# Minibinder substitutions against a Halostagnicola thioredoxin domain-containing protein

A methionine in a surface loop was the most distinctive residue of the site, offering a long, flexible, nonpolar side chain amid polar neighbours. It belonged to the target, a thioredoxin domain-containing protein from Halostagnicola, of which the sequence below may be a single domain. The binder was an 81-residue helical miniprotein. All structures and binding effects here were computed, and none was measured.

Target: MTGDDGERRHDPVSIRTLDAPGSEPGEISIPNEEQVMFVDLFATDCNPCQEQMPELREAHERIGDEVQFVSVTNESDDVVADEDIVEWWDEYDANWTVGRDTMSDLIVHYGAATPIGIAFDSDGRLQWEESGRKTADQVVTELEAVLEADNGS

Starting binder: MTREEAKKELRLLYNAIVKVYRQDQEDFELPIRKFRKEIRKLVKFMKKVEKELGKDEEVMALAEEIAEKVEILVEKVKARQ

Structure prediction before any mutation:
């Protein structure tokens, strides 16, 4: 029945979410099968990841009503406290979901060069994957393409 | 060693293996010696965990989960060779 393009890179991975601006504590599934999702894989000791935050904030302002944004680090709370991540969220006015992949169940499927941007369509199929610092315009352009493919075609 | 110390070290050793594994996915040459070295560190520590905490269900469940995950990574590395 389905002729959908795109890869199911892996089974859905459950990610524990933090209590931060725009982020409720709990769990989420990545991918999910509810809406287009953008995932940012980051690390706190990653300078390009820090530089990525303002671009993600702008992208989220522009398209976050249509696309679920989730940032994920595989750092454990033994290495980076929740409070340190919350300070990042506050500093950059971020207000989207952030979680931990402490056992690397998600990140193992992707490359080592954080930050990594990943987009899933509403069926959980991988549509875009790119490492390195991305501009807000690039992120929005790619996500708009995913939304258009998801809606019509 | 305590339960929490064991869990922390197991997670750190496993994620060191993952870090090396992920470097290969960036089209860099997988440093096979480094990959195997990190696995040996984990295996050595797992033996210590079993000796000192072998009846601790929580710790042993984590060790078993990690062993299964490492086996998957080893198979993926073999497939690249």
């Amino acid at each position: 029945m389905t002729g959908d393009d795109g890869e199911r890179r892996h089974d859905p991975v459950s990610i524990r979410t933090l209590d931060a601006p725009g982020s409720e504590p709990g769990e989420i599934s990545i991918p999910n099968e509810e809406q287009v999702m953008f995932v940012d894989l980051f690390a706190t000791d990653c300078n390009p990841c820090q530089e990525q935050m303002p671009e993600l904030r702008e992208a989220h302002e522009r398209i976050g009503d249509e696309v679920q944004f989730v940032s994920v680090t595989n750092e454990s709370d033994d290495v980076v406290a929740d409070e340190d991540i919350v300070e990042w969220w506050d500093e950059y006015d971020a207000n989207w979901t952030v979680g931990r992949d402490t056992m690397s169940d998600l990140i193992v499927h992707y490359g080592a060069a954080t930050p990594i941007g990943i987009a899933f369509d509403s069926d959980g199929r991988l549509q875009w994957e790119e490492s390195g610092r991305k501009t807000a315009d690039q992120v929005v352009t790619e996500l708009e393409a995913v939304l258009e493919a998801d809606n019509g075609s | 060693m305590t339960r929490e110390e064991a869990k922390k070290e197991l997670r750190l050793l496993y994620n060191a293996i993952v870090k090396v594994y992920r470097q290969d996915q960036e089209d860099f040459e997988l440093p096979i010696r480094k990959f195997r070295k990190e696995i040996r560190k984990l295996v050595k520590f797992m033996k210590k965990v079993e000796k000192e905490l072998g009846k601790d269900e929580e710790v042993m469940a984590l060790a078993e989960e990690i062993a299964e995950k490492v086996e998957i990574l080893v198979e993926k590395v073999k497939a690249r060779q």

In the starting model, binder R11 and Y14 on helix 1 and L62, I66 and K69 on helix 3 surrounded that methionine, M103. The end of helix 1 and the following loop lay along target residues I107 to A112. Each candidate was made from, and compared with, the best design up to that point, called the baseline.

## Candidate 1: L12I

Predicted affinity decreased with L12I. The helix 1 leucine had only grazed target V79, and isoleucine found no steady partner. Binder V18 and R22 also lost their packing on target V108, and binder E26 left target G111. Branching nearer the backbone may have nudged the helix, though the local contacts did not explain these distant losses.

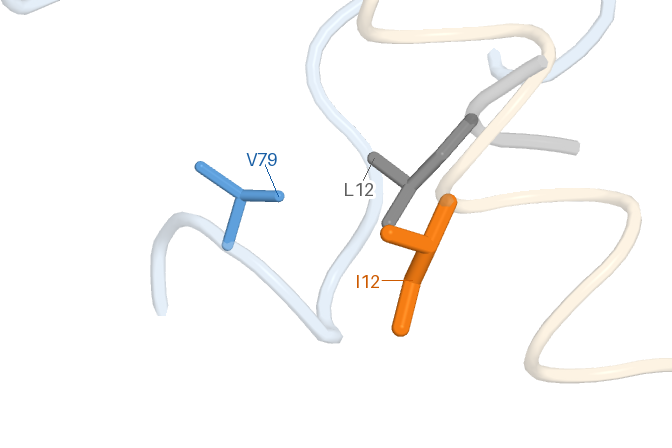
L12I beside target V79, with the old side chain in gray, the new one in orange and the target's residues in blue. Throughout, dashed lines are the polar contacts of just the one model drawn; only those that persist from model to model count as bonds in the text.

## Candidate 2: R11A

R11A was predicted to be severely damaging. Arginine had rested against target M103 from helix 1, and the alanine variant could not be placed reliably on the target. Arginine's long stem can serve as a nonpolar surface, which a methyl group was probably too short to replace.

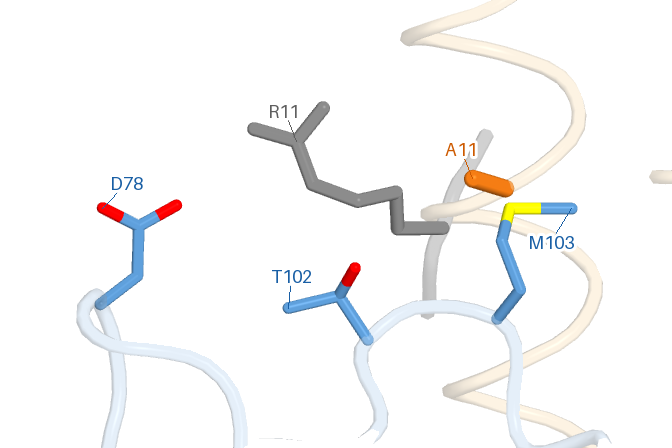
R11A with target D78, T102 and M103.

## Candidate 3: E26L

The modelled interface deteriorated sharply with E26L, and no dependable binding mode remained. The loop glutamate had lain against target G111 and A112, hydrogen bonding to the A112 backbone. Leucine's side chain cannot hydrogen bond, so this stretch of exposed backbone may have needed a polar partner.

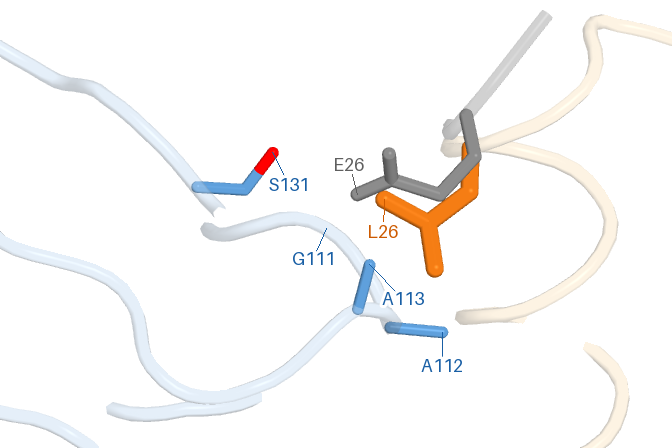
E26L laid onto the earlier design's pose, near target G111, A112 and A113.

## Candidate 4: Y14F+N15L+R22L+Q23I

Y14F+N15L+R22L+Q23I was predicted to be tolerated, roughly matching the baseline. Binder F14 kept target M103 and added S104, while L15 gave up asparagine's hydrogen bonds to target T102 and S104. Binder L22 packed only on target I107, without arginine's bonds to the backbone of I107, Y110 and G111. Binder I23 lost a faint touch on target A112.

The binder shifted, and its K69 gained a hydrogen bond to the target M103 backbone and packing on V108. These helix 3 gains may have offset the losses. The starting design remained the baseline.

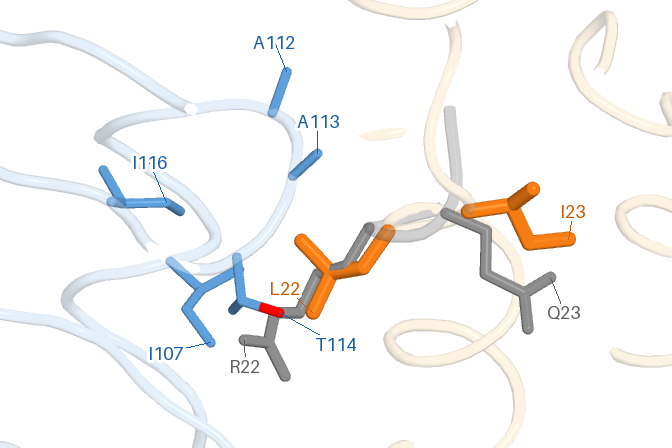
R22L and Q23I, with the old binder laid onto the new pose, near target I107, A112 and T114.

## Candidate 5: R11S+Y21E+R22I+K69A

R11S+Y21E+R22I+K69A came out far behind in the prediction, without a credible pose. Binder R11 and K69 had flanked target M103, and K69 had paired with target D105. Binder Y21 and R22 had covered target V108. Shortening these side chains and putting a charge beside the valine could each have hurt.

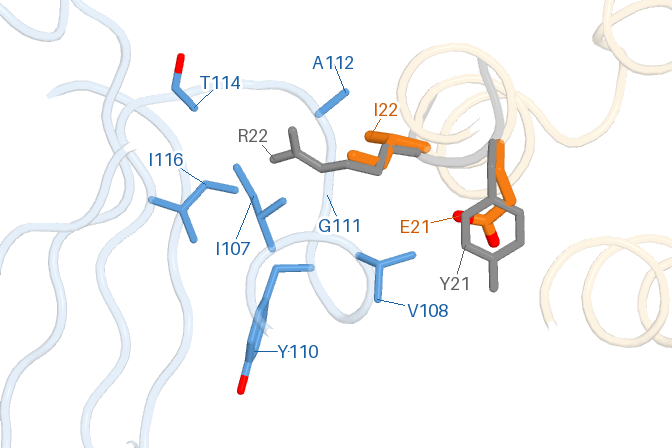
R22I and Y21E laid onto the earlier design's pose, near target I107, V108 and Y110.

## Candidate 6: Q25N+E26V+E65D+K69A

Predicted affinity decreased steeply with Q25N+E26V+E65D+K69A, and the binder's placement became uncertain. Its Q25 and E26 had hydrogen bonded to the target backbone at V108 and A112; asparagine has less reach, and valine has no polar group. Binder D65 retained a negative charge where E65 had faced target D105, while K69A removed the neighbouring positive one. No single cause could be separated.

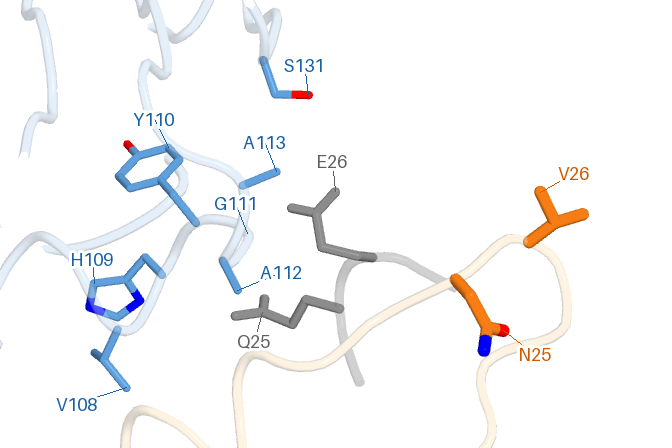
E26V and Q25N laid onto the earlier design's pose, near target V108, G111 and A112.

## Candidate 7: V18Y+R22W+Q25L+L62F

The prediction put V18Y+R22W+Q25L+L62F far behind the baseline, with no trustworthy complex. Aromatic rings replaced binder V18 at target S104 and V108, binder R22 along the I107 to A112 stretch, and binder L62 at target M103. Crowding was a plausible cause, as was losing the backbone hydrogen bonds made by binder R22 and Q25.

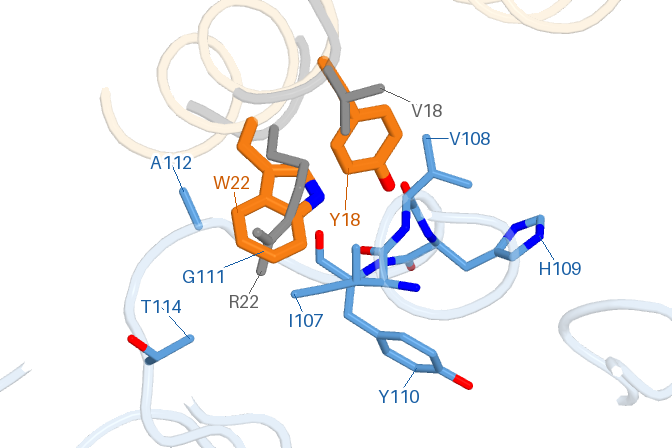
R22W and V18Y laid onto the earlier design's pose, near target I107, V108 and G111.

## Candidate 8: K8D+R11T+Y21V+K76Y

K8D+R11T+Y21V+K76Y was predicted to be highly damaging, leaving the pose unresolved. Binder K8 had packed on target D78, where aspartate would bring a like charge. Binder T11 and V21 offered less reach toward target M103 and V108, and binder K76 had only brushed target H109. The result was consistent with R11A, but did not isolate position 11.

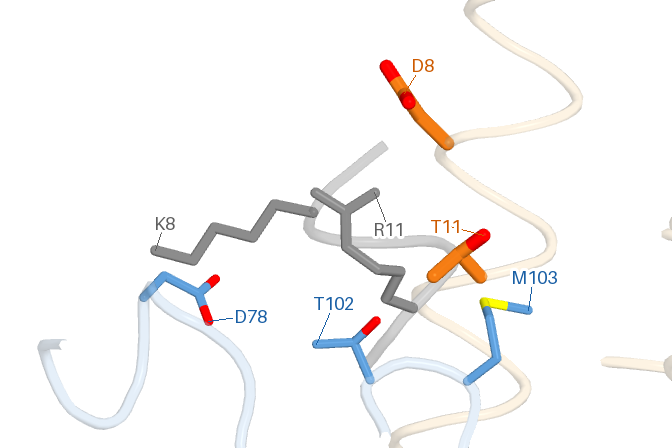
R11T and K8D with target D78, T102 and M103.

## Candidate 9: Y21W

With Y21W alone, the modelled interface deteriorated greatly and no reliable pose emerged. Tyrosine had packed on target V108 from the end of helix 1. Tryptophan is also aromatic, but its wider double ring may not have fitted against the short target helix, and it lacks tyrosine's hydroxyl.

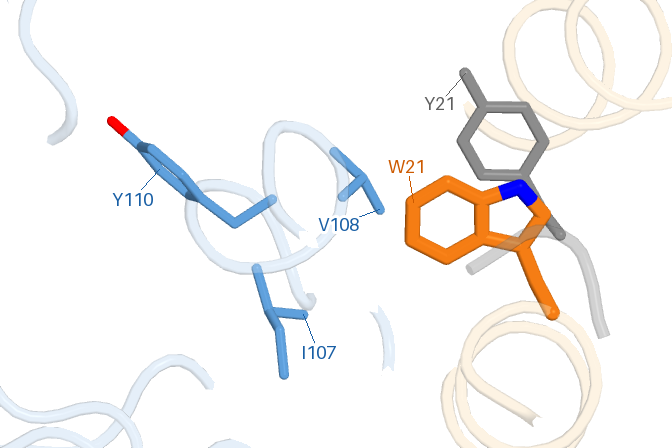
Y21W with target I107, V108 and Y110.

## Candidate 10: N15S+V18H+L62V+K76Q

Predicted affinity decreased greatly for N15S+V18H+L62V+K76Q, which failed to dock convincingly. Serine may have fallen short of binder N15's hydrogen bonds to target T102 and S104. Histidine put a polar ring where binder V18 had met target V108, and L62V trimmed a side chain that had covered target M103. K76Q altered only a marginal contact with target H109. Their separate effects were unknown.

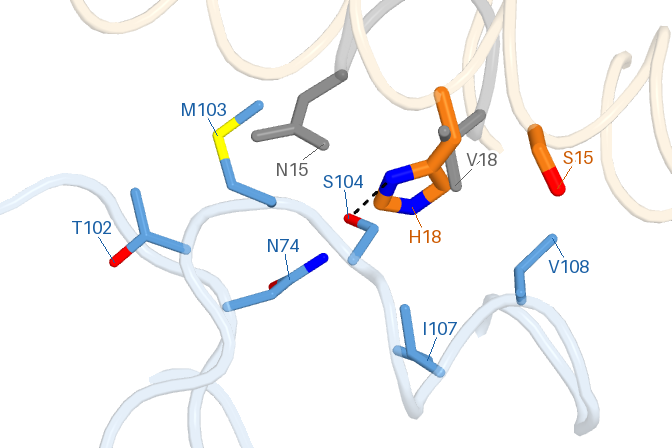
V18H and N15S with target T102, S104 and V108.

## Candidate 11: V18L+R22L+Q25E+E26Y

V18L+R22L+Q25E+E26Y came out behind in the prediction. The binder moved, with its L18 touching only target S104 and its L22 packing on target I107 and A112. The binder loop found new partners: E25 reached target P48, T114, G132 and R133, and Y26 packed near target P48 and hydrogen bonded to E51.

Binder K19 gained a salt bridge to target D45, but binder R11 left target M103 and binder N15 lost its hydrogen bonds. The new contacts apparently did not repay those given up.

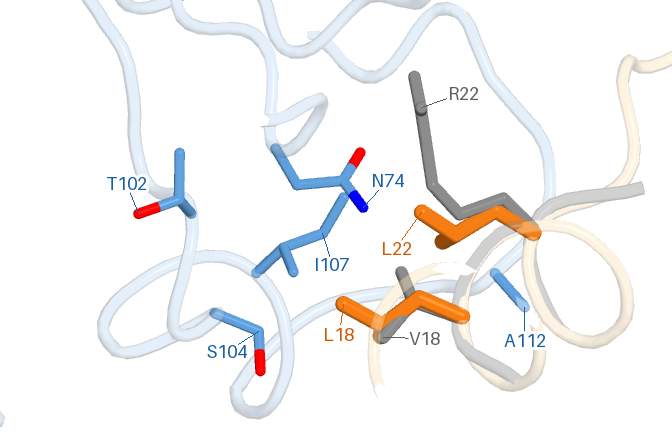
R22L and V18L, with the old binder laid onto the new pose, near target S104, I107 and A112.

## Candidate 12: L12H+R22P+E65Y+K76F

The modelled interface deteriorated drastically with L12H+R22P+E65Y+K76F, and no pose was dependable. Proline could not reproduce binder R22's bonds to the target backbone and might have distorted the end of helix 1. Binder positions 12 and 76 had been peripheral. Any benefit from removing binder E65's charge near target D105 was hidden in the combination.

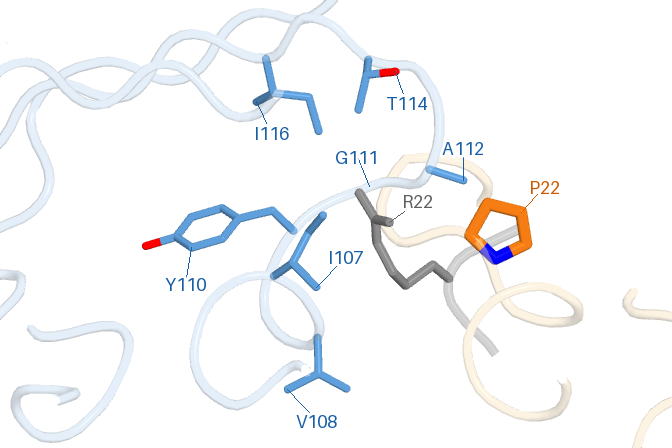
R22P laid onto the earlier design's pose, near target I107, Y110 and G111.

## Candidate 13: Y14H

Y14H was predicted to be strongly advantageous and became the new baseline. Tyrosine had packed on target M103, whereas the smaller histidine hydrogen bonded to target S104. The binder shifted, giving up contacts from its K8 to target D78, R11 to M103 and N15 to the T102 backbone.

In exchange, binder N15 bonded to the target S76 backbone, binder V18 packed on target N74, and binder K19 paired with target D45. Binder R22 now also engaged target D45, N74 and T114. A compact polar ring seemingly let helix 1 settle into a better position.

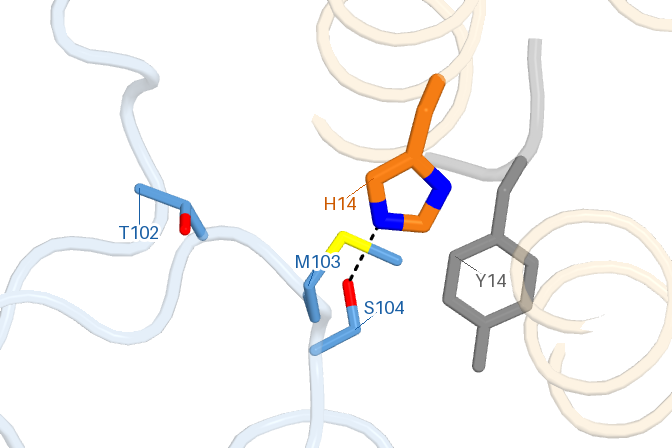
Y14H with target T102, M103 and S104.

## Candidate 14: K19E

Against the new baseline, predicted affinity decreased sharply with K19E. Lysine's salt bridge to target D45 became an encounter between like charges. Binder Y21 also lost its hydrogen bond to the target Y110 backbone, and binder K76 left target H109, suggesting that the repulsion had unsettled more distant contacts.

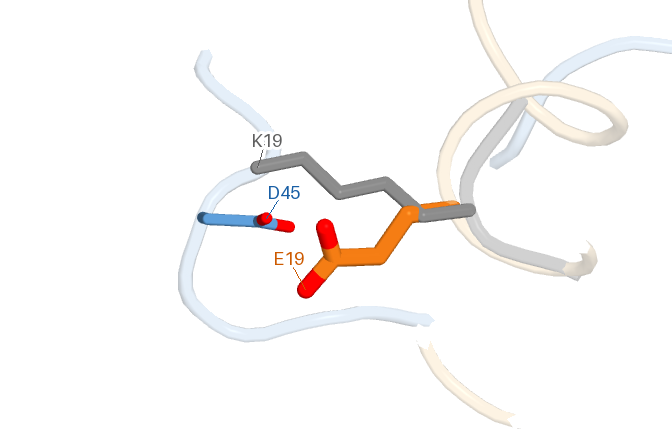
K19E with target D45.

## Candidate 15: K7E

K7E left the modelled interface essentially unchanged and was not carried forward. Neither lysine nor glutamate held a steady target contact from this early part of helix 1. Unlike at position 19, charge reversal probably mattered little because no partner lay within reach.

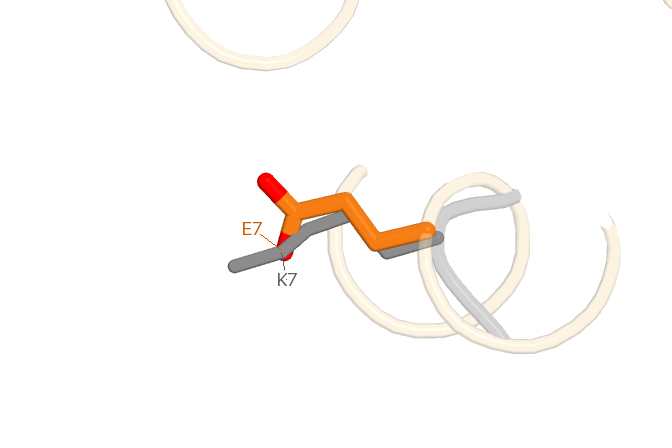
K7E, with no target residue close enough to be drawn.

## Candidate 16: K19N+R22I+D24M+K76R

K19N+R22I+D24M+K76R came out far behind in the prediction, with no convincing placement. It removed both binder K19 and R22, the positive partners of target D45, along with arginine's hydrogen bond to target N74. That seemed the likeliest cause, although binder D24 near target A113 and binder K76 on target V108 and H109 also changed.

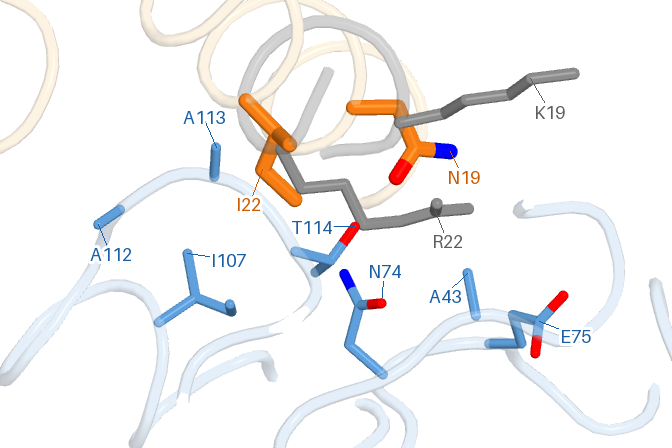
R22I and K19N with target A43, N74 and T114.

## Candidate 17: R3K+L12I+Q23T+P31K

The modelled interface improved with R3K+L12I+Q23T+P31K, and all four substitutions were kept. Binder I12 packed on target D78 as leucine had, binder T23 still only skimmed target A113, and positions 3 and 31 stayed out of steady contact. Elsewhere, binder K8, K19 and D24 gained packing on target D78, D45 and A113, respectively.

The effect seemed indirect and could not be credited to one substitution. L12I, unfavorable in the starting design, appeared here in a different pose and with other changes.

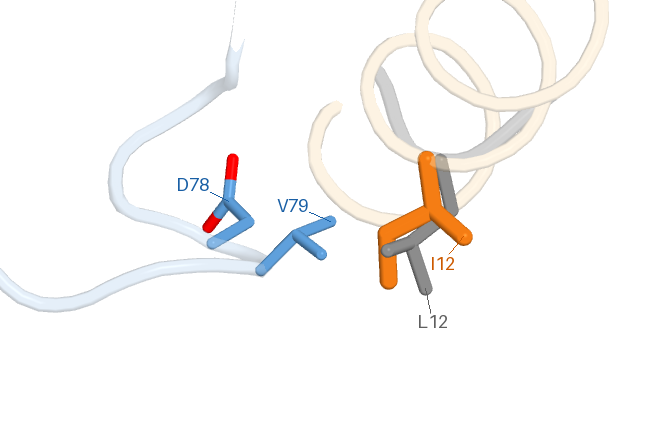
L12I with target D78 and V79.

## The final design

The best design carried R3K+L12I+Y14H+Q23T+P31K. It came out far ahead of the start in the prediction, with a confidently modelled interface.

Final binder: MTKEEAKKELRILHNAIVKVYRTDQEDFELKIRKFRKEIRKLVKFMKKVEKELGKDEEVMALAEEIAEKVEILVEKVKARQ

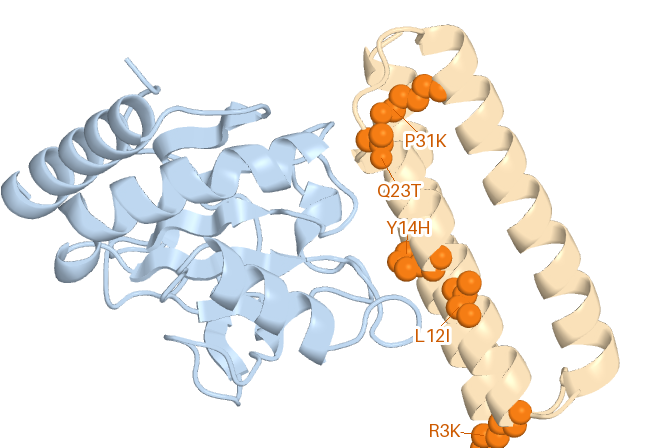
The final complex, with the target in pale blue, the binder in pale orange and side chains that differ from the start as orange spheres.

## What this target wants from a binder

The predictions favored a helix 1 with well-placed polar groups: histidine at 14 for target S104, and positive side chains at 19 and 22 for target D45. Binder R22 also tied into target N74 and T114. In the final model, binder N15 and Y21 bonded to the target backbone at S76 and Y110, binder V18 filled in against target N74 and I107, and binder K8, R11 and I12 met target D78, with R11 forming a salt bridge.

Helix 3 supplied mostly nonpolar cover, with binder L62 and I66 on target M103 and binder I72 and L73 on target V108. Binder K69 added a salt bridge to target D105. These positions were not tested singly.

The predictions argued against a negative charge at binder position 19 and, in the starting pose, against alanine at 11, tryptophan at 21 and leucine at 26. Changing several contacting residues at once was usually predicted to be damaging, whereas the largest gain came from one smaller, hydrogen-bonding ring at position 14.